User: The target is an RNA-binding S4 domain-containing protein.

Target sequence: MTANEGSVRVDSWIWSVRLTKTRSQAATAVRGGHVKVNGERVKAAHALRVGDEVRLRHGGRERIVIVKRLIRKRVGAPVAVECYADHSPPPPPPVEVPVVARRERGAGRPTKRERRELDRLRGGR

Starting antibody Fv, numbered sequentially along each chain: VH: QVQLQQPGAELVRPGASVKLSCKASGYTFTLYQMNWFKQRPDQGLEWIGRITPRSGVAHYNQKFKDKAILTVDRSSSTAYMQLSSLTSEDSAVYYCTRYEQPWDDDPIYEYWGQGTSVTVSS VL: DVVMTQTPLSLPVSLGDQASISCRSSQTLSDSDGGSNLHWYLQKPGQSPKLLIYKASNRASGVPDRFSGSGSGTDFTLKISRVEAEDLGVYFCSQNEDGQYTFGGGTKLEIK

Backbone model:
Amino acid sequence: MTANEGSVRVDSWIWSVRLTKTRSQAATAVRGGHVKVNGERVKAAHALRVGDEVRLRHGGRERIVIVKRLIRKRVGAPVAVECYADHSPPPPPPVEVPVVARRERGAGRPTKRERRELDRLRGGR
Amino acid sequence: QVQLQQPGAELVRPGASVKLSCKASGYTFTLYQMNWFKQRPDQGLEWIGRITPRSGVAHYNQKFKDKAILTVDRSSSTAYMQLSSLTSEDSAVYYCTRYEQPWDDDPIYEYWGQGTSVTVSS
Amino acid sequence: DVVMTQTPLSLPVSLGDQASISCRSSQTLSDSDGGSNLHWYLQKPGQSPKLLIYKASNRASGVPDRFSGSGSGTDFTLKISRVEAEDLGVYFCSQNEDGQYTFGGGTKLEIK
Repeated sequence: MTANEGSVRVDSWIWSVRLTKTRSQAATAVRGGHVKVNGERVKAAHALRVGDEVRLRHGGRERIVIVKRLIRKRVGAPVAVECYADHSPPPPPPVEVPVVARRERGAGRPTKRERRELDRLRGGR
Repeated sequence: QVQLQQPGAELVRPGASVKLSCKASGYTFTLYQMNWFKQRPDQGLEWIGRITPRSGVAHYNQKFKDKAILTVDRSSSTAYMQLSSLTSEDSAVYYCTRYEQPWDDDPIYEYWGQGTSVTVSS
Repeated sequence: DVVMTQTPLSLPVSLGDQASISCRSSQTLSDSDGGSNLHWYLQKPGQSPKLLIYKASNRASGVPDRFSGSGSGTDFTLKISRVEAEDLGVYFCSQNEDGQYTFGGGTKLEIK
């Protein structure tokens, strides 16, 4: 697919390869200056090329990817990861309590679901 | 301190090739792109191309696609430009530059090498 | 290809004068944040170019406030309110839409 016949906008590509959950989030990220292509901020309609480095700051993490395949439609996660080489730093650790959780004074009672989830974390299979 | 070190001069014969180096220091080499520019005395600056050090993939000005080859050696933080089939039109000063816009409203910083003066002698 | 046209090619001045340099692009310049990807450089003899103004109107670090840039769309101007001896040299405008650079032909600022 060539840029002239099927050019792929950076905002569309970001969404298509699942770097954002929604297309609106991708467009907002580009307009907000949270996307760089080859070190430069770009317009949402910027046409990507294979080999471009895309950096995205979204959802509390930085993604650094090299475009391997230009796609125009959102794909499933296994296909999406094949469309780029991932050089992103690891995601931040989740904000989690320790495996052996203690409830602070005044905390509400856990729900049935929360209790089941805590049991799994404590070593349930 | 960001520095881009280039040799000062290269004297080459017509028809030969030359490989110009640009050694980067003072920053993480793979986080920024490297641009190359040509300047002749009576002409302004011309963009030759850009290389992404992380992937080694380069993009070229169409004018230079058959003249220049950009490469990197990540282990030595060095970018290279090979110029081939040299003629007198290739006699010029060649610059490497590092450029990336900052994320927020921070100032833009550009860093230029000193330039390499290539002379193609008969 | 975006063509950048600078005028004048040579600008003789007396020290203390105001100087004005024009740059016109063959296409409208804009970037992701609504500004313009138009930049100004000064090259002094024997030196590499140095960035003065980025995105039409923002002074680079260490650039005196006697330098100002303005303009949008296709027409851009660099002004020097009071020329000093260290301001002499060749001025270039450039654009880098989509990471592809083109430069104006330069304006030599020189003493009358």

Expert: All structures and outcomes here come from computed predictions, not measurements.

User: How does heavy p.Ser55Arg fare against the starting design, our baseline?

Expert: It is predicted to fare worse. Ser55, in CDR-H2, rests against target Ile66, and a long, charged arginine may fit poorly there. The mutant has no reliable pose to confirm that.

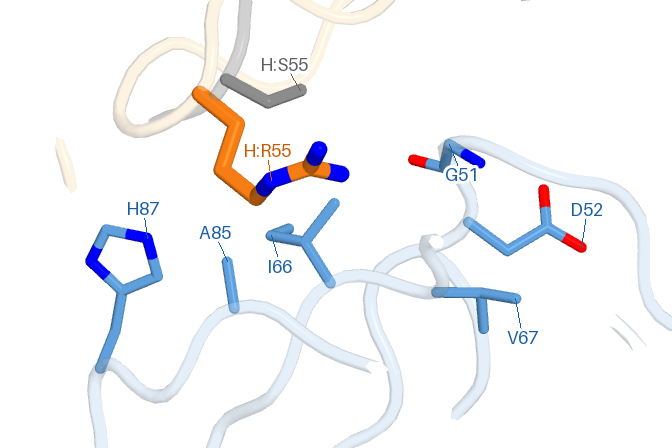
Heavy p.Ser55Arg near target Ile66 and His87, with the old side chain gray, the new orange and target residues blue. These views use one predicted model apiece and draw its polar contacts as dashes; the text counts only contacts that most of the models share.

User: Would heavy p.Glu100Pro/light p.Asp31Ser beat the baseline?

Expert: Probably not; it is predicted to fall far short, with an uncertain pose. Heavy Glu100, in CDR-H3, forms salt bridges with target Lys36 and Arg55, while light Asp31 only grazes target Lys43. Proline may distort the loop, but either edit could be responsible.

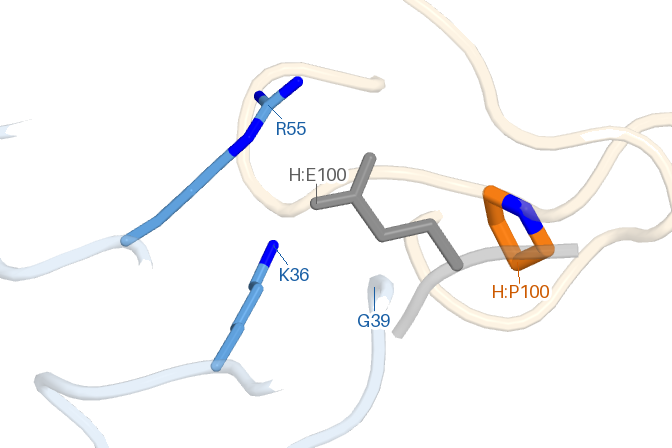
Heavy p.Glu100Pro with target Lys36 and Arg55.

User: Does heavy p.Gln101Met/p.Pro102Trp make a better or worse binder?

Expert: A far worse one, by prediction, and it cannot be placed confidently. Heavy Gln101 hydrogen-bonds with target Lys36, Gly39 and Arg41, each time through backbone on one or both sides. Heavy Pro102 just brushes Lys36 and Arg41. Added bulk may disrupt this close approach.

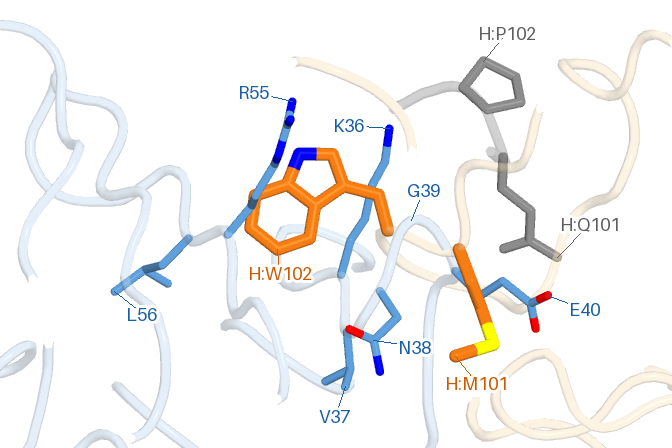
Heavy p.Gln101Met/p.Pro102Trp with target Lys36, Gly39 and Glu40.

User: Is heavy p.Leu31Glu/p.Gln33Glu a poorer binder than the baseline?

Expert: Yes, a far poorer one is expected. In CDR-H1, Leu31's backbone hydrogen-bonds to target Arg55, and Gln33 lies against target Asn38 while hydrogen-bonding to Glu53. Glutamate at 33 could repel Glu53, though the pose is unresolved and the edits are not separated.

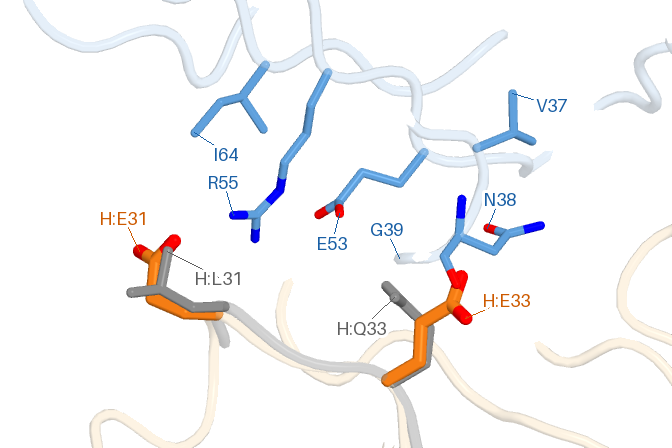
Heavy p.Leu31Glu/p.Gln33Glu with target Asn38, Glu53 and Arg55.

User: Which binds more tightly, heavy p.Gln33Ser/p.Thr52Asn or the baseline?

Expert: The baseline is predicted to. Heavy Thr52 complements Gln33, hydrogen-bonding to target Asn38 and leaning on Glu53. The replacements remain polar but may have the wrong reach; no dependable pose emerges.

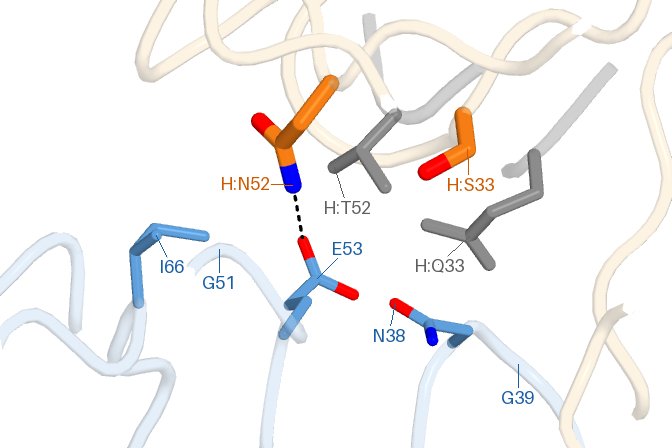
Heavy p.Gln33Ser/p.Thr52Asn with target Asn38 and Glu53.

User: How does heavy p.Tyr99Glu fare?

Expert: About equally, in the prediction, so the baseline stands. Tyr99 lies against target Glu40, whereas glutamate finds no lasting partner. The pose shifts: heavy Thr52 and Ser55 gain contacts with target Asn38, perhaps offsetting losses at heavy Gln33, Ser55 and Gln101.

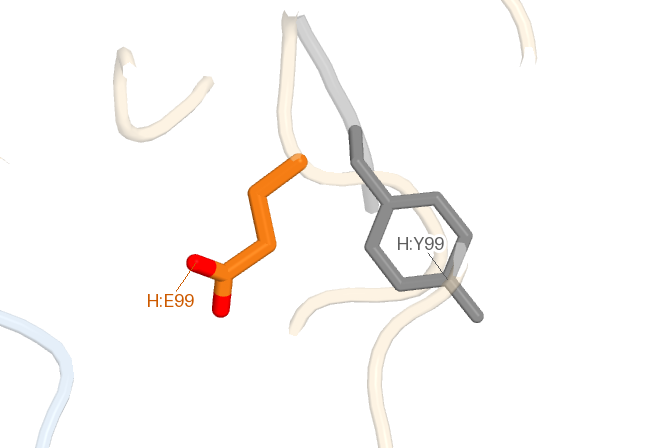
Heavy p.Tyr99Glu, with no target residue near enough to draw.

User: Would heavy p.Arg54Tyr/p.Ser55Gly beat the baseline?

Expert: Probably not; it is predicted to be far weaker. Heavy Arg54 forms a salt bridge with target Glu53 and touches His87, though it sits near the like-charged Arg55. Tyrosine removes the charge and glycine may loosen CDR-H2, but without a trustworthy pose the cause is unclear.

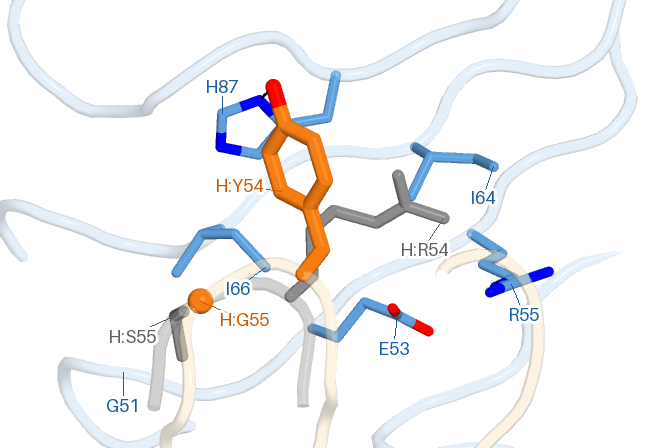
Heavy p.Arg54Tyr/p.Ser55Gly with target Glu53, Arg55 and Ile66.

User: Does light p.Ser32Trp/p.Glu97Trp improve or weaken binding?

Expert: Neither; predicted binding stays comparable. Light Ser32 only skims target Arg31, Arg41 and Lys43, and light Glu97 has no persistent contact. Trp32 settles against Arg31 and Trp97 against Lys43. Aromatic rings can suit such long, basic side chains, but the pair brings no net gain.

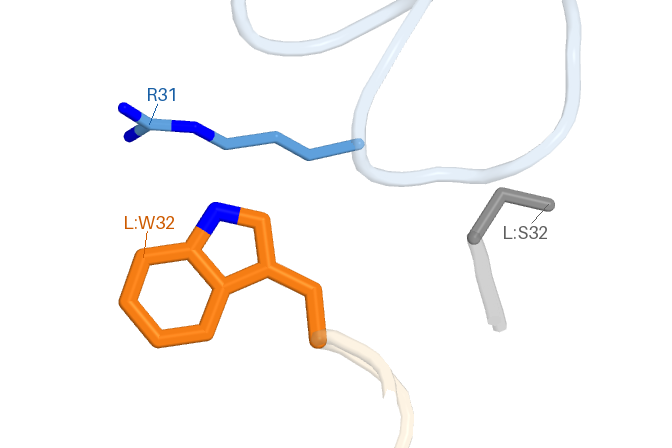
Light p.Ser32Trp with target Arg31.

User: Is heavy p.Val57Pro/p.Trp103Tyr a poorer binder?

Expert: Yes, it is predicted to be poorer, and its placement is uncertain. Heavy Val57 rests on target Gly51, while heavy Trp103 spreads across target His34 to Lys36 and Arg55 to Arg57. Tyrosine may cover that patch less well, or proline may strain CDR-H2.

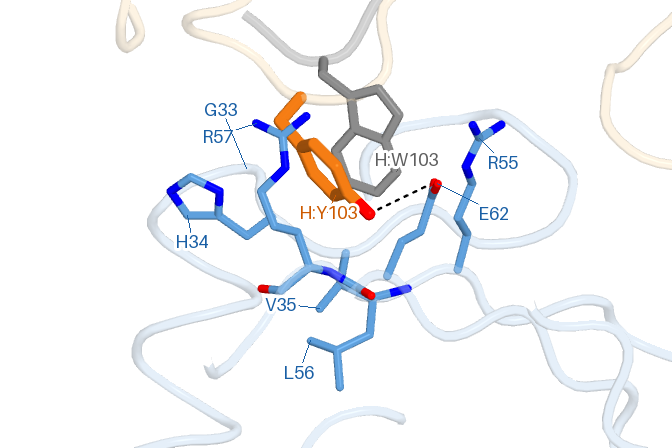
Heavy p.Trp103Tyr with target His34, Arg55 and Arg57.

User: Which binds more tightly, light p.Asp33Asn or the baseline?

Expert: Neither; the predictions look equivalent. Light Asp33 grazes target Arg41, and asparagine grazes both Arg41 and Gly32, suggesting the charge matters little in this baseline. A pose shift brings heavy His59 against target Arg49.

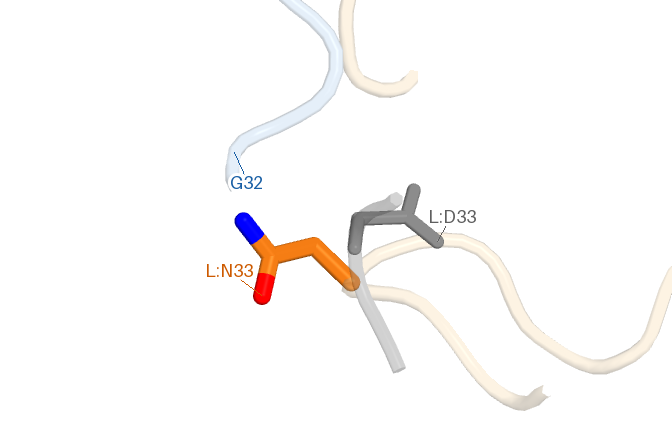
Light p.Asp33Asn with target Gly32.

User: How does heavy p.Asp104Ser/light p.Ser30Tyr fare?

Expert: It is predicted to fare about equally. Before and after, heavy 104 only brushes target Arg41, and light 30 target Lys43. Heavy Arg54 trades its proximity to target Arg55 for contact with Ile64, without evident benefit.

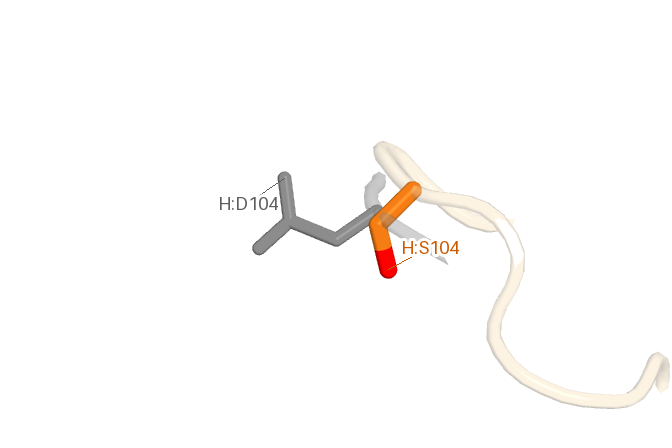
Heavy p.Asp104Ser, with no target residue within drawing range.

User: Would heavy p.Pro102Ala/light p.Lys55Tyr beat the baseline?

Expert: Most likely, yes; the predicted gain is large, and this mutant becomes the baseline. Light Lys55, in CDR-L2, puts a positive charge beside target Arg41; tyrosine lies against that arginine instead, plausibly replacing repulsion with favorable packing. Heavy Ala102 just brushes target Lys36 and may relax CDR-H3, so neither edit gets sole credit.

The pose also shifts. Heavy Arg50 meets target Glu40, heavy His59 meets target Arg49, and heavy Gln101 gains a hydrogen bond to target Lys36. Heavy Arg54 leaves target Glu53 and Arg55, and heavy Ser55 leaves target Ile66.

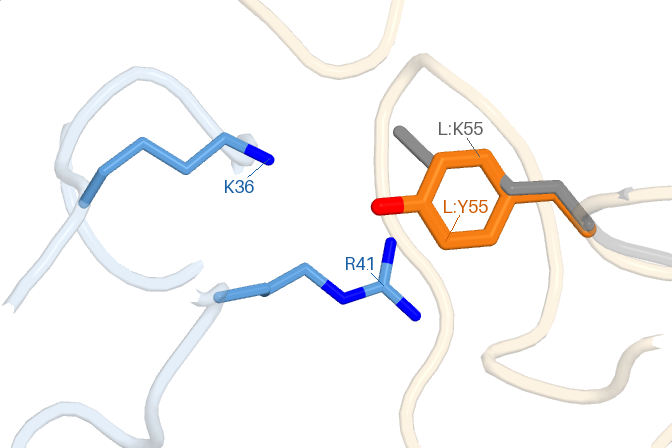
Light p.Lys55Tyr with target Lys36 and Arg41.

User: Does heavy p.Gln101Thr make this baseline better or worse?

Expert: Neither; it is modelled as comparable and is not kept. Threonine packs against target Lys36 where glutamine hydrogen-bonds to it. Heavy Ala102's backbone picks up a bond to Lys36, possibly compensating, while heavy Asp104 loses its salt bridge there.

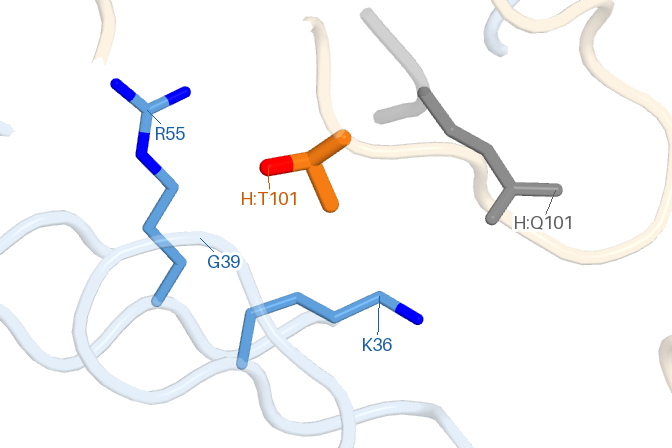
Heavy p.Gln101Thr with target Lys36, Gly39 and Arg55.

User: Is light p.Gly34Pro a poorer binder than the baseline?

Expert: Yes, far poorer by prediction. Light Gly34 has no stable target contact, and proline only grazes target Arg41 and Arg116. Yet heavy Gln101 loses its bond to target Lys36, and heavy Trp103 loses contact with target Glu62. CDR-L1 may need glycine's flexibility for neighboring CDR-H3 to sit well.

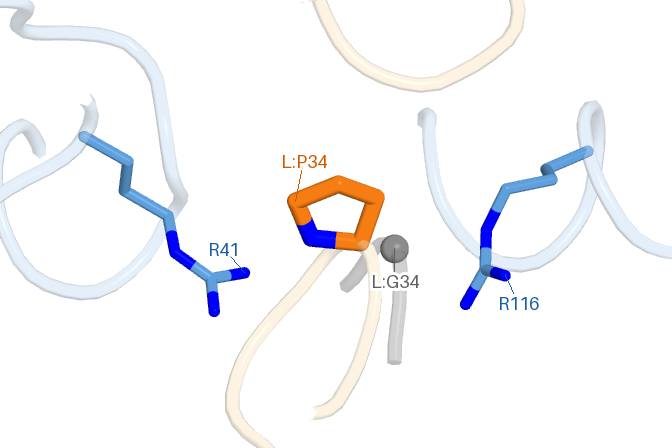
Light p.Gly34Pro with target Arg41 and Arg116.

User: Which binds more tightly, heavy p.Gln33Ile or the baseline?

Expert: The baseline, by a wide predicted margin. Isoleucine still touches target Asn38 but cannot make glutamine's hydrogen bonds to target Glu53 and the Gly39 backbone. The pose moves, breaking heavy Arg50's salt bridge with target Glu40 and heavy His59's bond to Asn38. Alongside the glutamate and serine mutants, this suggests the site wants glutamine's long, neutral amide.

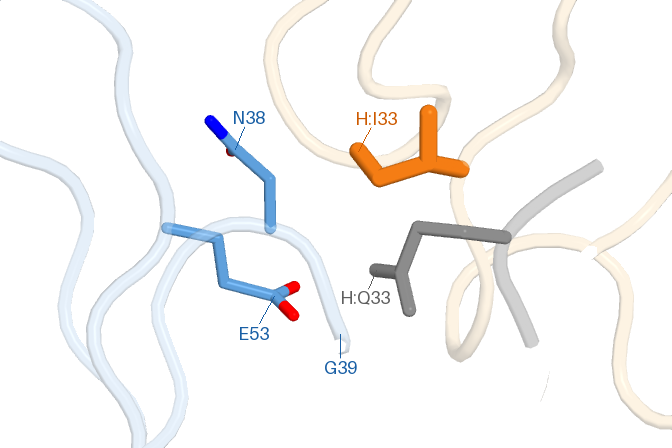
Heavy p.Gln33Ile with target Asn38, Gly39 and Glu53.

User: How does heavy p.Glu100Asp fare?

Expert: It is predicted to fare better and becomes the baseline. Glu100 no longer holds its original salt bridges in the preceding baseline, and the shorter aspartate has no consistent target partner either. The contacts leave this gain unexplained.

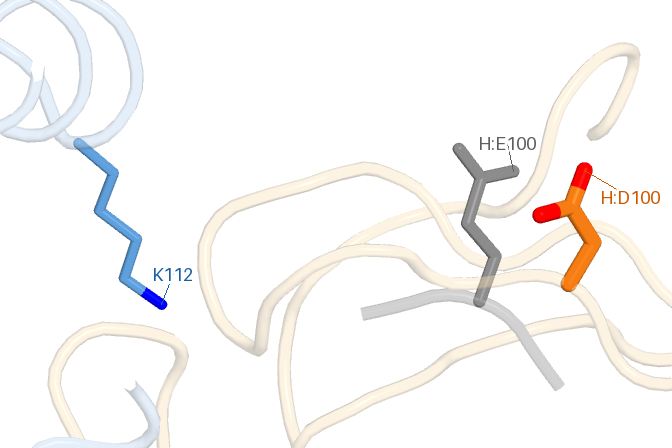
Heavy p.Glu100Asp with target Lys112.

User: Which design is best overall?

Expert: The one carrying heavy p.Glu100Asp/p.Pro102Ala and light p.Lys55Tyr. It is predicted to bind far better than the start, with moderate confidence in the interface.

Final sequence: VH: QVQLQQPGAELVRPGASVKLSCKASGYTFTLYQMNWFKQRPDQGLEWIGRITPRSGVAHYNQKFKDKAILTVDRSSSTAYMQLSSLTSEDSAVYYCTRYDQAWDDDPIYEYWGQGTSVTVSS VL: DVVMTQTPLSLPVSLGDQASISCRSSQTLSDSDGGSNLHWYLQKPGQSPKLLIYYASNRASGVPDRFSGSGSGTDFTLKISRVEAEDLGVYFCSQNEDGQYTFGGGTKLEIK

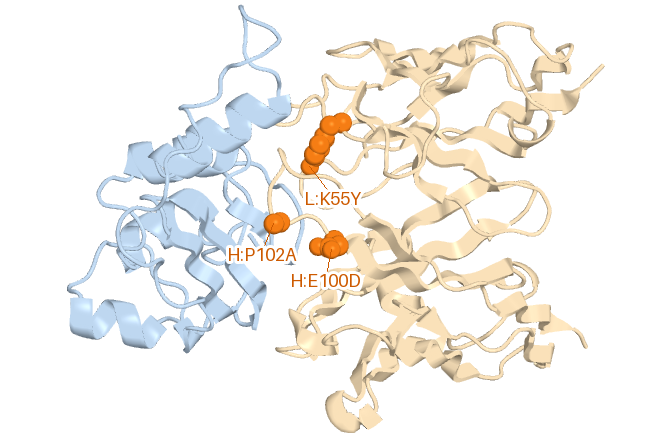
The final complex, with the target pale blue, the binder pale orange and the changed side chains as orange spheres.

User: What does this target want from a binder?

Expert: The predictions favor polar partners for target Asn38, Glu40 and Glu53: glutamine at heavy 33, supported by heavy Arg50, Thr52 and His59, with light Asn96 and Tyr101 also bonding to Glu40. Heavy Trp103 supplies a broad ring over the patch around target His34 and Arg57. Acidic residues meet the basic surface: heavy Asp104 pairs with target Lys36 and Arg41, heavy Asp105 with Arg57, and heavy Asp106 with Arg116. Several of these roles rest on modelled contacts alone.

Beside target Arg41, the predictions favor tyrosine over lysine at light 55, together with alanine at heavy 102. Heavy 100 does best with aspartate, and heavy 101 accepts glutamine or threonine. They disfavor isoleucine at heavy 33, proline at light 34 and, in the starting design, arginine at heavy 55. Extra aromatic bulk at the light chain's fringe brings no predicted benefit.